The target was the acyl carrier protein of Nitrobacter winogradskyi.

Target sequence: MSEIGERVKKIVVEHLGVEPEKVVDSASFIDDLGADSLDTVELVMAFEEEFGCEIPDDAAETILTVGDATKFLEKNAKS

Starting nanobody, numbered sequentially along the chain: DVQLQASGGGSVQAGGSLRLSCVASQNILSNMGFGWYRQVPGSQRERVALIRRRLAYVAGSVEGRFTISRDNAKNSIYLQMNNLKPEDSAVYYCRAKRGSTYWGQGTQVTVSS

Structure prediction before any mutation:
Amino acid sequence: MSEIGERVKKIVVEHLGVEPEKVVDSASFIDDLGADSLDTVELVMAFEEEFGCEIPDDAAETILTVGDATKFLEKNAKS
Amino acid sequence: DVQLQASGGGSVQAGGSLRLSCVASQNILSNMGFGWYRQVPGSQRERVALIRRRLAYVAGSVEGRFTISRDNAKNSIYLQMNNLKPEDSAVYYCRAKRGSTYWGQGTQVTVSS
Repeated sequence: MSEIGERVKKIVVEHLGVEPEKVVDSASFIDDLGADSLDTVELVMAFEEEFGCEIPDDAAETILTVGDATKFLEKNAKS
Repeated sequence: DVQLQASGGGSVQAGGSLRLSCVASQNILSNMGFGWYRQVPGSQRERVALIRRRLAYVAGSVEGRFTISRDNAKNSIYLQMNNLKPEDSAVYYCRAKRGSTYWGQGTQVTVSS
């Protein structure tokens, strides 16, 4: 929906290989999109690169859904 | 432009241990992600462990047995493999990622029953 949310969605689709219609804000990376814990680590690194921000380890551990990522990046992204 | 040199592979009996090392050709940056992957013939390359900054993650199949670590001062990433099983036999590759992805050459691990 938001500009940042659309960029997050593209990253998730590219990294997880899931259908775009499954990538909704409430979707859990692990439970709904088939990610394992290693996939979520790679997603966090991709978000840092795309949005030019640092995601501390404790913040990364709270990013469990697509919406969690979008909210964090809306508050912290430099672009 | 990052070159990775993996070493430490070899043959061990089941229950044994090995430590893999991966040395980078340039200083390791704190924002660079590293991982160990493995591949057996006829299968896809599988992620074994990743490390980002200080947090380390391992695949469920090796949890409690493998530990990944990094030493930025030595430009090195390590994989400590304990309680090895025959199914851990594979070629192990280290990977570095910072936008681009960089792979080391493989190091063979063979675990005999």

All structures and binding effects here were computed rather than measured, and may be mistaken.

The first candidate, R54S/S100R, changed the binder's CDR2 and CDR3. The starting design, which served as the initial reference, could not be placed reliably on the target, so its residues had no assignable contacts. Predicted binding was essentially unchanged, and the reference stayed. In the candidate, S54 hydrogen-bonded to target D57, partly through backbone, while R100 found no lasting partner.

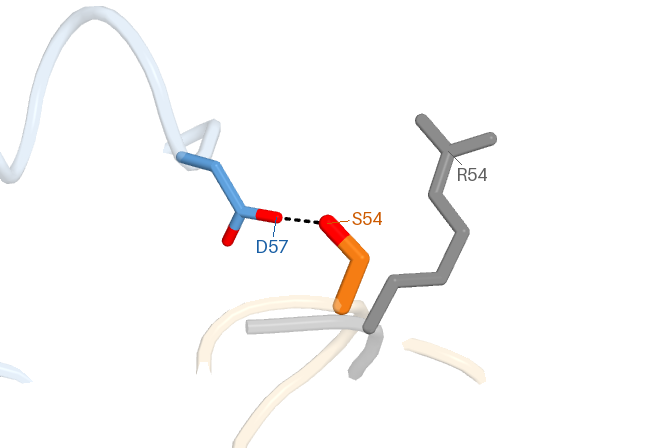
R54S beside target D57, with the old side chain in gray, the new one in orange and target residues in blue. Throughout, dashed lines are the polar contacts of just the one model drawn; the discussion ignores those that don't recur across predictions.

A56I enlarged a small CDR2 side chain with no established contacts. The result was a predicted loss, and the mutation was dropped. The binding position remained unresolved, leaving no contacts to explain the decline.

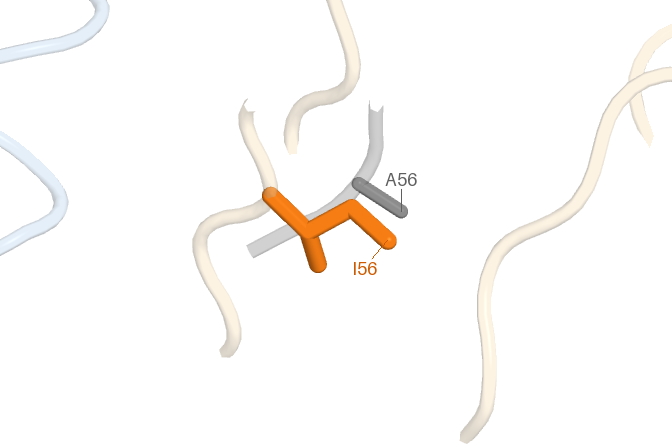
A56I, with no target residue near enough to be drawn.

Y57W exchanged the neighbouring tyrosine, whose partners were also unknown, for a larger aromatic residue. By the model, this candidate was less likely to bind, and it was discarded. It too lacked a reliable placement, so crowding by the bigger ring was only a conjecture.

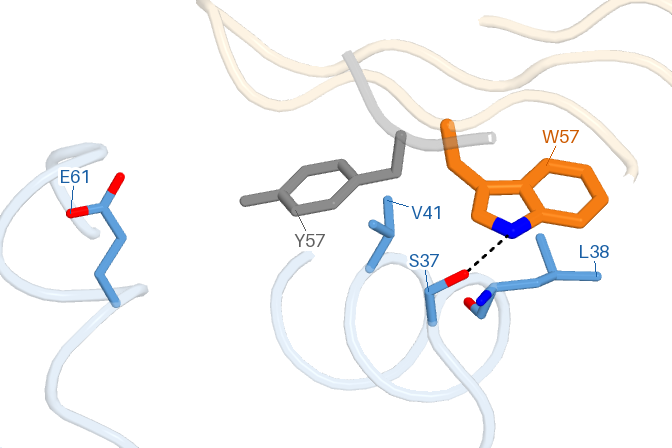
Y57W with target S37, L38, V41 and E61.

V58L/A59F added hydrophobic bulk at the next CDR2 positions, where no contacts could be assigned either. A predicted loss followed, and neither mutation was kept. With the complex still uncertain, the cause could not be traced.

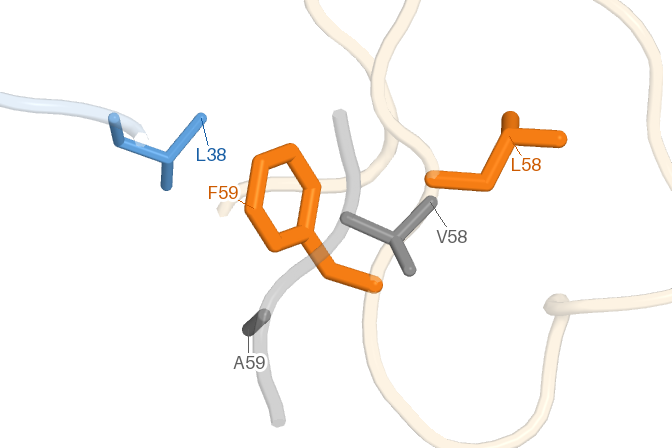
V58L/A59F with target L38.

G33L/Y57G added a side chain in CDR1 and removed one in CDR2, again at sites without known partners. The predicted gain was large, and the candidate became the reference. The binder now adopted a defined position, with L33 against target M45 and G57 just grazing target S37, L38 and V41. Leucine plausibly supplied a hydrophobic partner for the methionine, while glycine may have let CDR2 approach the target helix more closely. Their separate contributions were unknown.

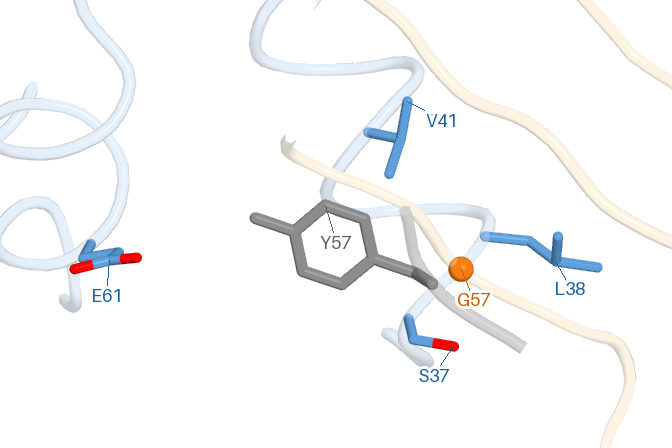
Y57G with target S37, L38, V41 and E61.

R53V removed a CDR2 arginine that lay against target E54 and formed a salt bridge with it. The model judged this candidate less likely to bind, so arginine was retained. V53 only brushed target D57, and binder R52 lost its packing against target V41, although the backbone of binder G60 gained a hydrogen bond to target D36. A short, uncharged side chain probably suited this acidic patch poorly.

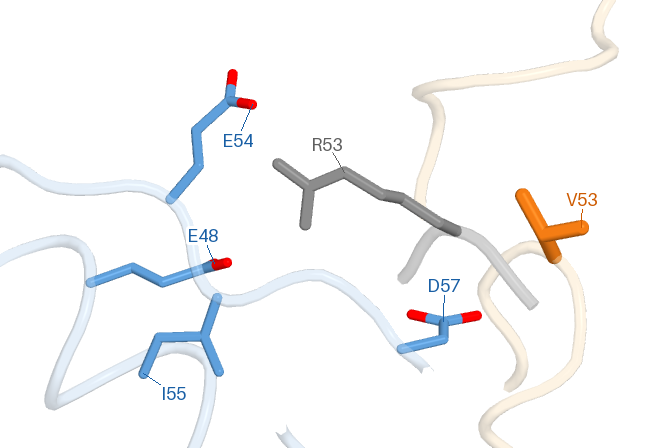
R53V with target E48, E54, I55 and D57.

L50R/R54Y replaced two CDR2 residues: L50 had rested on target L38, V41 and E42, and R54 had made a backbone hydrogen bond to target D57. The pair brought a large predicted loss and was rejected. The complex could no longer be modelled with confidence. Forcing a charge against the target's leucine and valine was a plausible cause, but the tyrosine may have contributed.

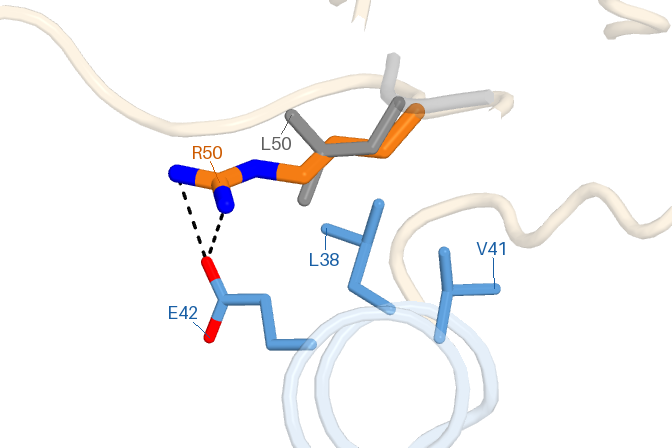
L50R with target L38, V41 and E42.

N31L/I51R altered a CDR1 asparagine that lightly touched target M45 and a CDR2 isoleucine with no persistent target contact. By the model, binding became far less likely, and the reference stood. No dependable placement emerged. The old contacts explained little, although this isoleucine usually faces the nanobody core, where arginine could have disturbed the fold.

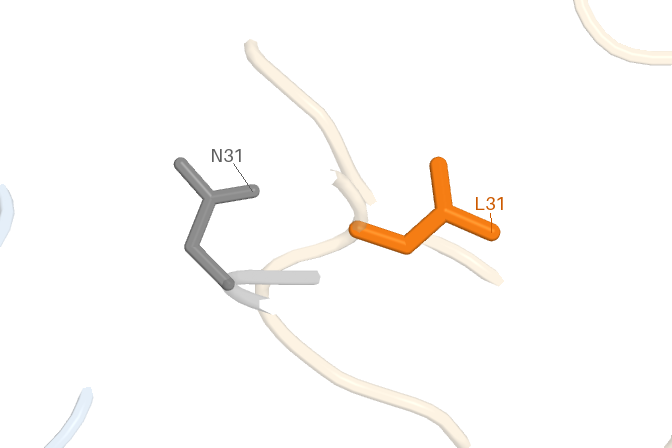
N31L laid onto the earlier design's pose, with no target residue near enough to be drawn.

L33G/G57H removed the leucine lying on target M45 and placed a ring where glycine had skimmed target S37, L38 and V41. This gave a predicted loss and was not carried forward. G33 scarcely reached M45, whereas H57 packed against S37 and V41. Binder R52 picked up M45, and binder L55 moved from V41 to target D57 and E61. These new contacts apparently did not compensate for losing the leucine, or the histidine carried a cost of its own.

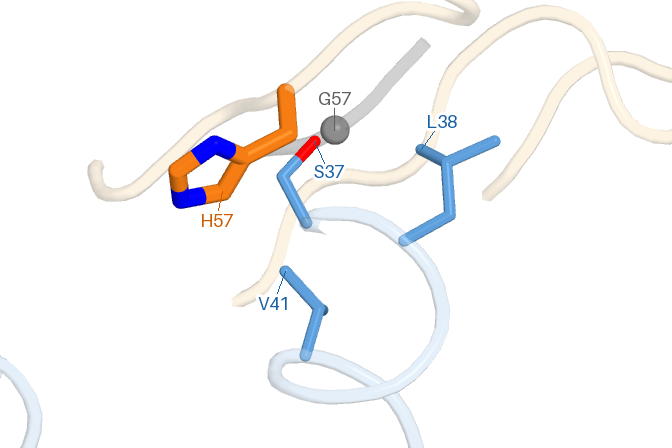
G57H with target S37, L38 and V41.

G99L substituted a CDR3 glycine whose backbone hydrogen-bonded to target E49. The prediction hardly moved, and glycine remained. L99 made no consistent contact with the target, which suggested that the lost bond was dispensable.

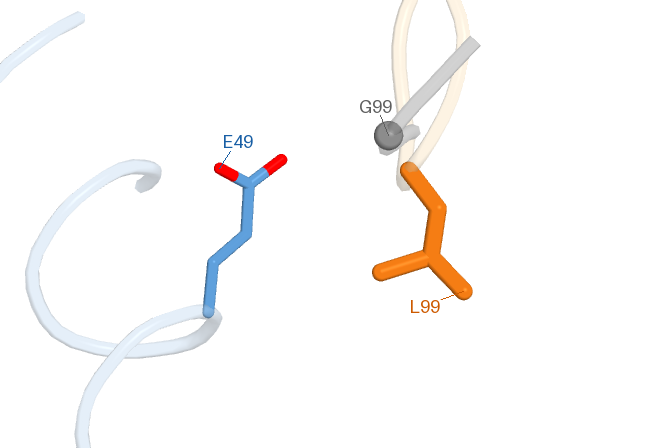
G99L with target E49.

N31F/R52N changed the asparagine at the edge of target M45 together with a heavily engaged CDR2 arginine. R52 had packed against target V41 and V44, formed salt bridges with E48 and D57, and hydrogen-bonded to the backbone of I55. The model returned a large predicted loss, and both mutations were abandoned. The binder again had no well-defined position. Asparagine was probably too short to cover the same surface, though position 31 could not be excused, since both candidates that made it hydrophobic had lost their placement.

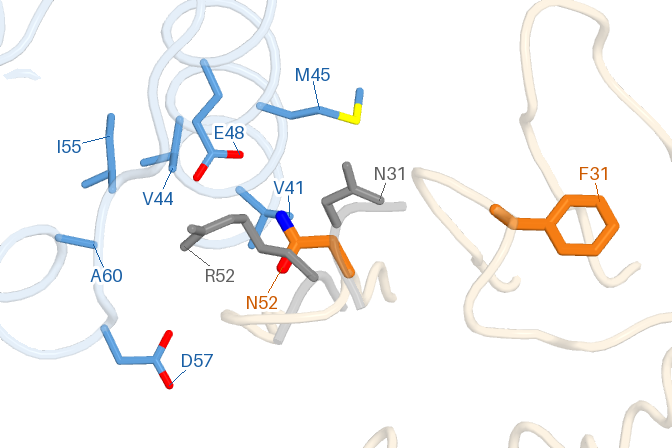
N31F/R52N with target V41, V44, M45, E48, I55, D57 and A60.

L55V/A59E shortened a CDR2 leucine that packed against target V41 and put a charge on an alanine that brushed target L38. The candidate was about as likely to bind, by the model, and did not replace the reference. V55 lay against target D57 instead, and E59 against L38. The contacts seemed to have been redistributed without net benefit.

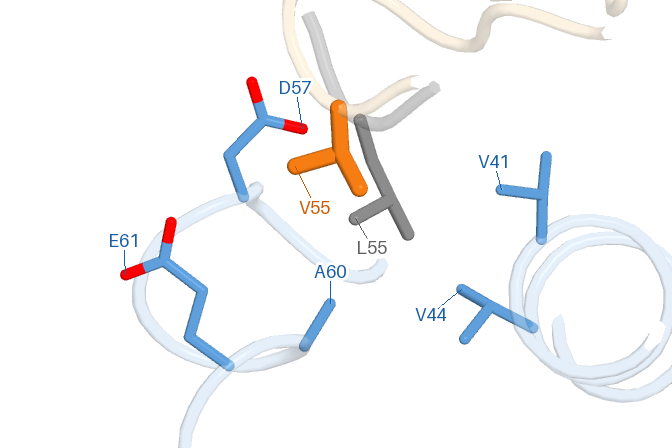
L55V with target V41, V44, D57, A60 and E61.

R53K/R54Q replaced the arginine paired with target E54 and the one whose backbone bonded to target D57. There was no appreciable predicted gain or loss, and the arginines stayed. K53 preserved the salt bridge and Q54 the backbone bond. Lysine presumably supplied the charge that valine had lacked, while a main-chain bond could survive a change of side chain.

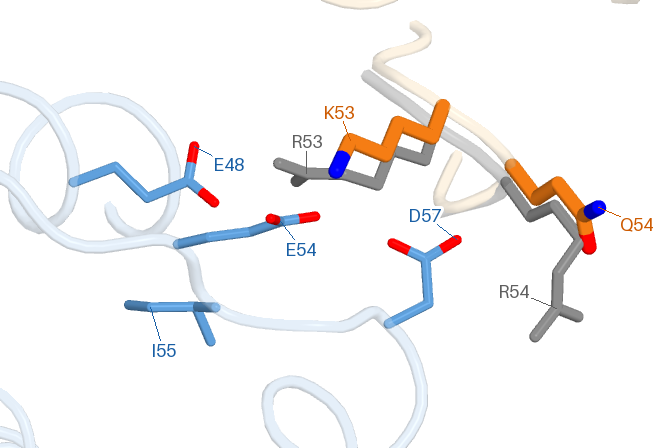
R53K/R54Q with target E48, E54, I55 and D57.

R52Y put an aromatic ring in place of the arginine that spanned target V41, V44, E48, I55 and D57. This single mutation produced a predicted gain and defined the new reference. Y52 packed against target V44, M45 and E48 and hydrogen-bonded to E48. The improvement came despite losing the salt bridges at this position, the backbone bond from binder R54 to D57 and the packing of binder L55 on V41. Tyrosine probably fitted this mixed surface better, covering its nonpolar part while still offering the glutamate a hydrogen bond.

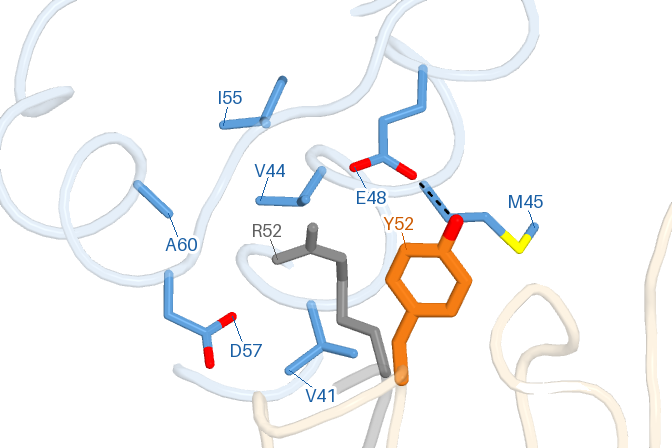
R52Y with target V41, V44, M45, E48, I55, D57 and A60.

A56I/V58Y enlarged two CDR2 residues, an alanine that grazed target V41 and a valine whose backbone bonded to target S37. The model rated the candidate more likely to bind, and it became the reference. I56 touched S37 and V41 only lightly, and Y58 kept the backbone bond. Elsewhere in the binder, R53 gained a salt bridge to target D57, R54 recovered its backbone bond to that residue, and L50 lost its packing on V41. The benefit may therefore have come from a repositioned loop. A56I alone had been unfavorable in the starting design, but that different background did not show which mutation mattered here.

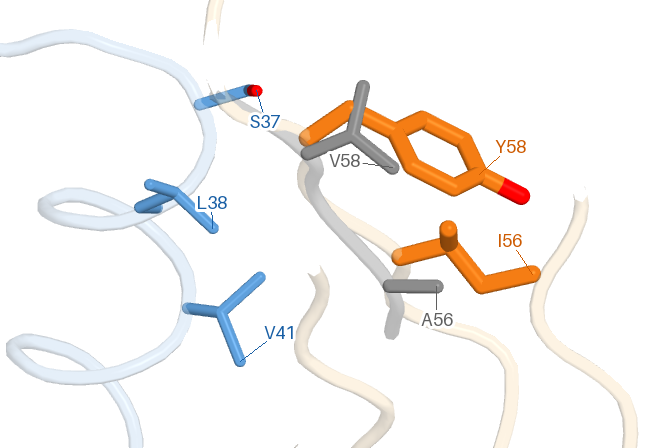
A56I/V58Y with target S37, L38 and V41.

R53K/R54S revisited the adjacent arginines. By then, R53 formed salt bridges with target E48, E54 and D57 and a hydrogen bond to the backbone of target I55, while R54 held D57 through packing, a salt bridge and its backbone. Predicted binding stayed level, and the reference was retained. K53 kept these partners except D57, S54 hydrogen-bonded to D57, and binder L55 no longer packed against it. The remaining polar contacts apparently sufficed.

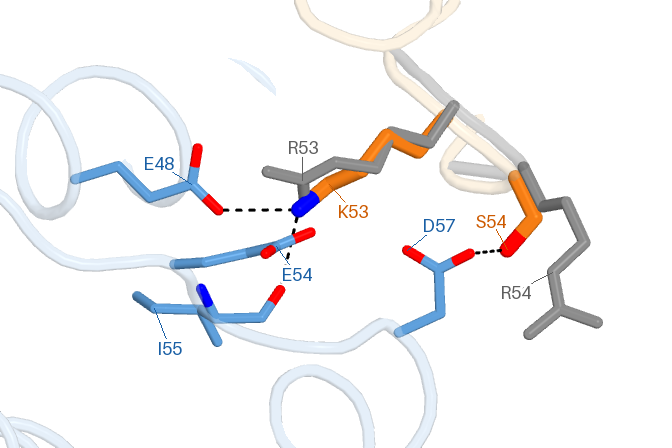
R53K/R54S with target E48, E54, I55 and D57.

G57R/Y58R introduced arginines at the glycine skimming target S37, L38 and V41 and at the tyrosine bonded through its backbone to S37. A large predicted loss ruled the pair out. R57 packed against those same residues and formed a salt bridge with target E61, and R58 preserved the backbone bond. However, binder R53 and R54 lost their salt bridges to target D57, and binder L55 left target V44. Bulk at position 57 may have displaced the loop, consistent with the earlier tryptophan and histidine candidates, although the loss of Y58 could also have mattered.

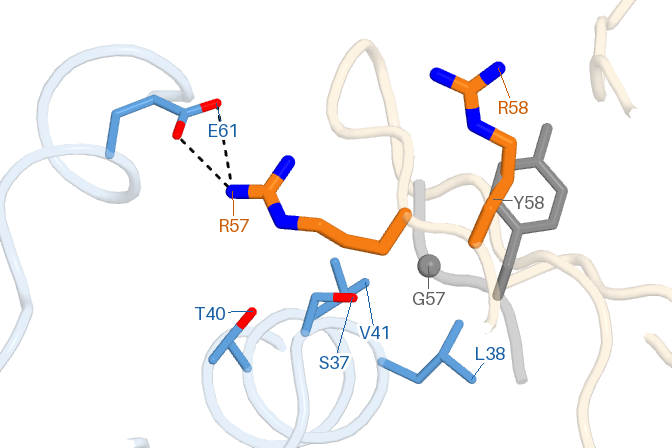
G57R/Y58R with target S37, L38, T40, V41 and E61.

L33V/L50V shortened the leucines that rested on target M45 and on target L38 and E42, respectively. The candidate was much less likely to bind, by the model, and both leucines were kept. V33 still met M45, and V50 packed against L38 and V41. Binder Y37 and R95 even gained a hydrogen bond and a salt bridge, respectively, to target E42, and binder L55 regained V41. These contacts did not account for the loss, but the shorter, β-branched valines may have filled the interface less snugly.

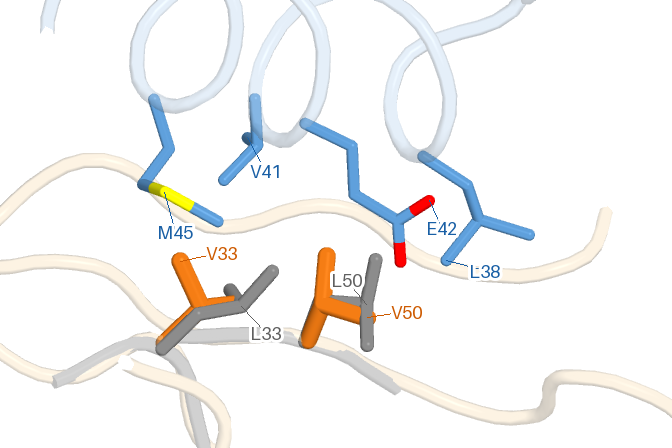
L33V/L50V with target L38, V41, E42 and M45.

R53K/S100R changed the arginine engaging target E48, E54, I55 and D57, along with a CDR3 serine that had no stable contact. The predicted outcome was neutral, and the reference remained. K53 kept the E48 salt bridge and the bond to the I55 backbone, lost E54 and merely packed against D57, which binder L55 no longer did. R100 again found no partner, suggesting that added charge offered little beyond the contact surface.

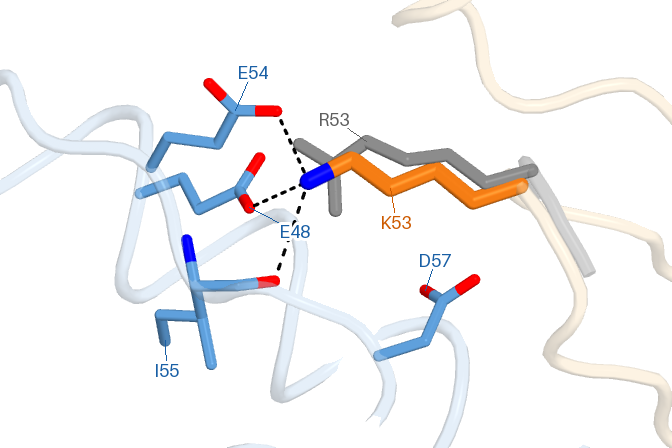
R53K with target E48, E54, I55 and D57.

The best design overall carried G33L/R52Y/A56I/Y57G/V58Y. It showed a large predicted gain over the start, and its interface was modelled with confidence.

Final sequence: DVQLQASGGGSVQAGGSLRLSCVASQNILSNMLFGWYRQVPGSQRERVALIYRRLIGYAGSVEGRFTISRDNAKNSIYLQMNNLKPEDSAVYYCRAKRGSTYWGQGTQVTVSS

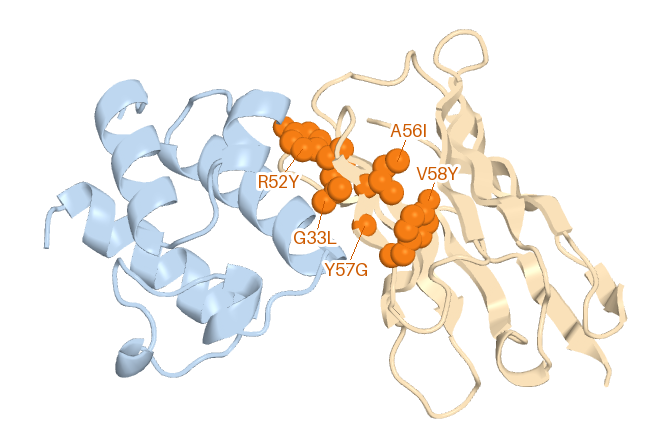
The final complex, with the target in pale blue, the binder in pale orange and side chains that differ from the start as orange spheres.

Taken together, the predictions favored a binder that covered the target's hydrophobic helical face and met the surrounding acids with well-placed positive charges. The nonpolar contacts came from binder L33 on target M45, L50 on L38 and E42, and L55 on V44, D57 and A60. Leucine was preferred at 33 and 50, although these positions were only tested in paired mutations. Position 52 favored tyrosine, which could cover target V44 and M45 while bonding to E48.

Binder position 53 favored a long, positive side chain facing target E48, E54 and D57, with lysine a tolerated substitute for arginine. Position 54 accepted arginine, glutamine or serine, each keeping a backbone bond to target D57. Glycine at 57, flanked by I56 and Y58, accompanied the best predicted fit, with the backbone of 58 bonded to target S37. Framework R47 packed on target L38 and formed salt bridges with D39 and E42, and CDR3 K97 paired with target E49, but neither binder residue was varied.

The predictions argued against combinations that shortened the leucines at 33 and 50, put a charge at 50 or 51, made 31 hydrophobic, shrank 52 or added bulk at 57, and against replacing the charge at 53 with valine. Additional salt bridges did not by themselves bring a predicted gain, even on this acidic target.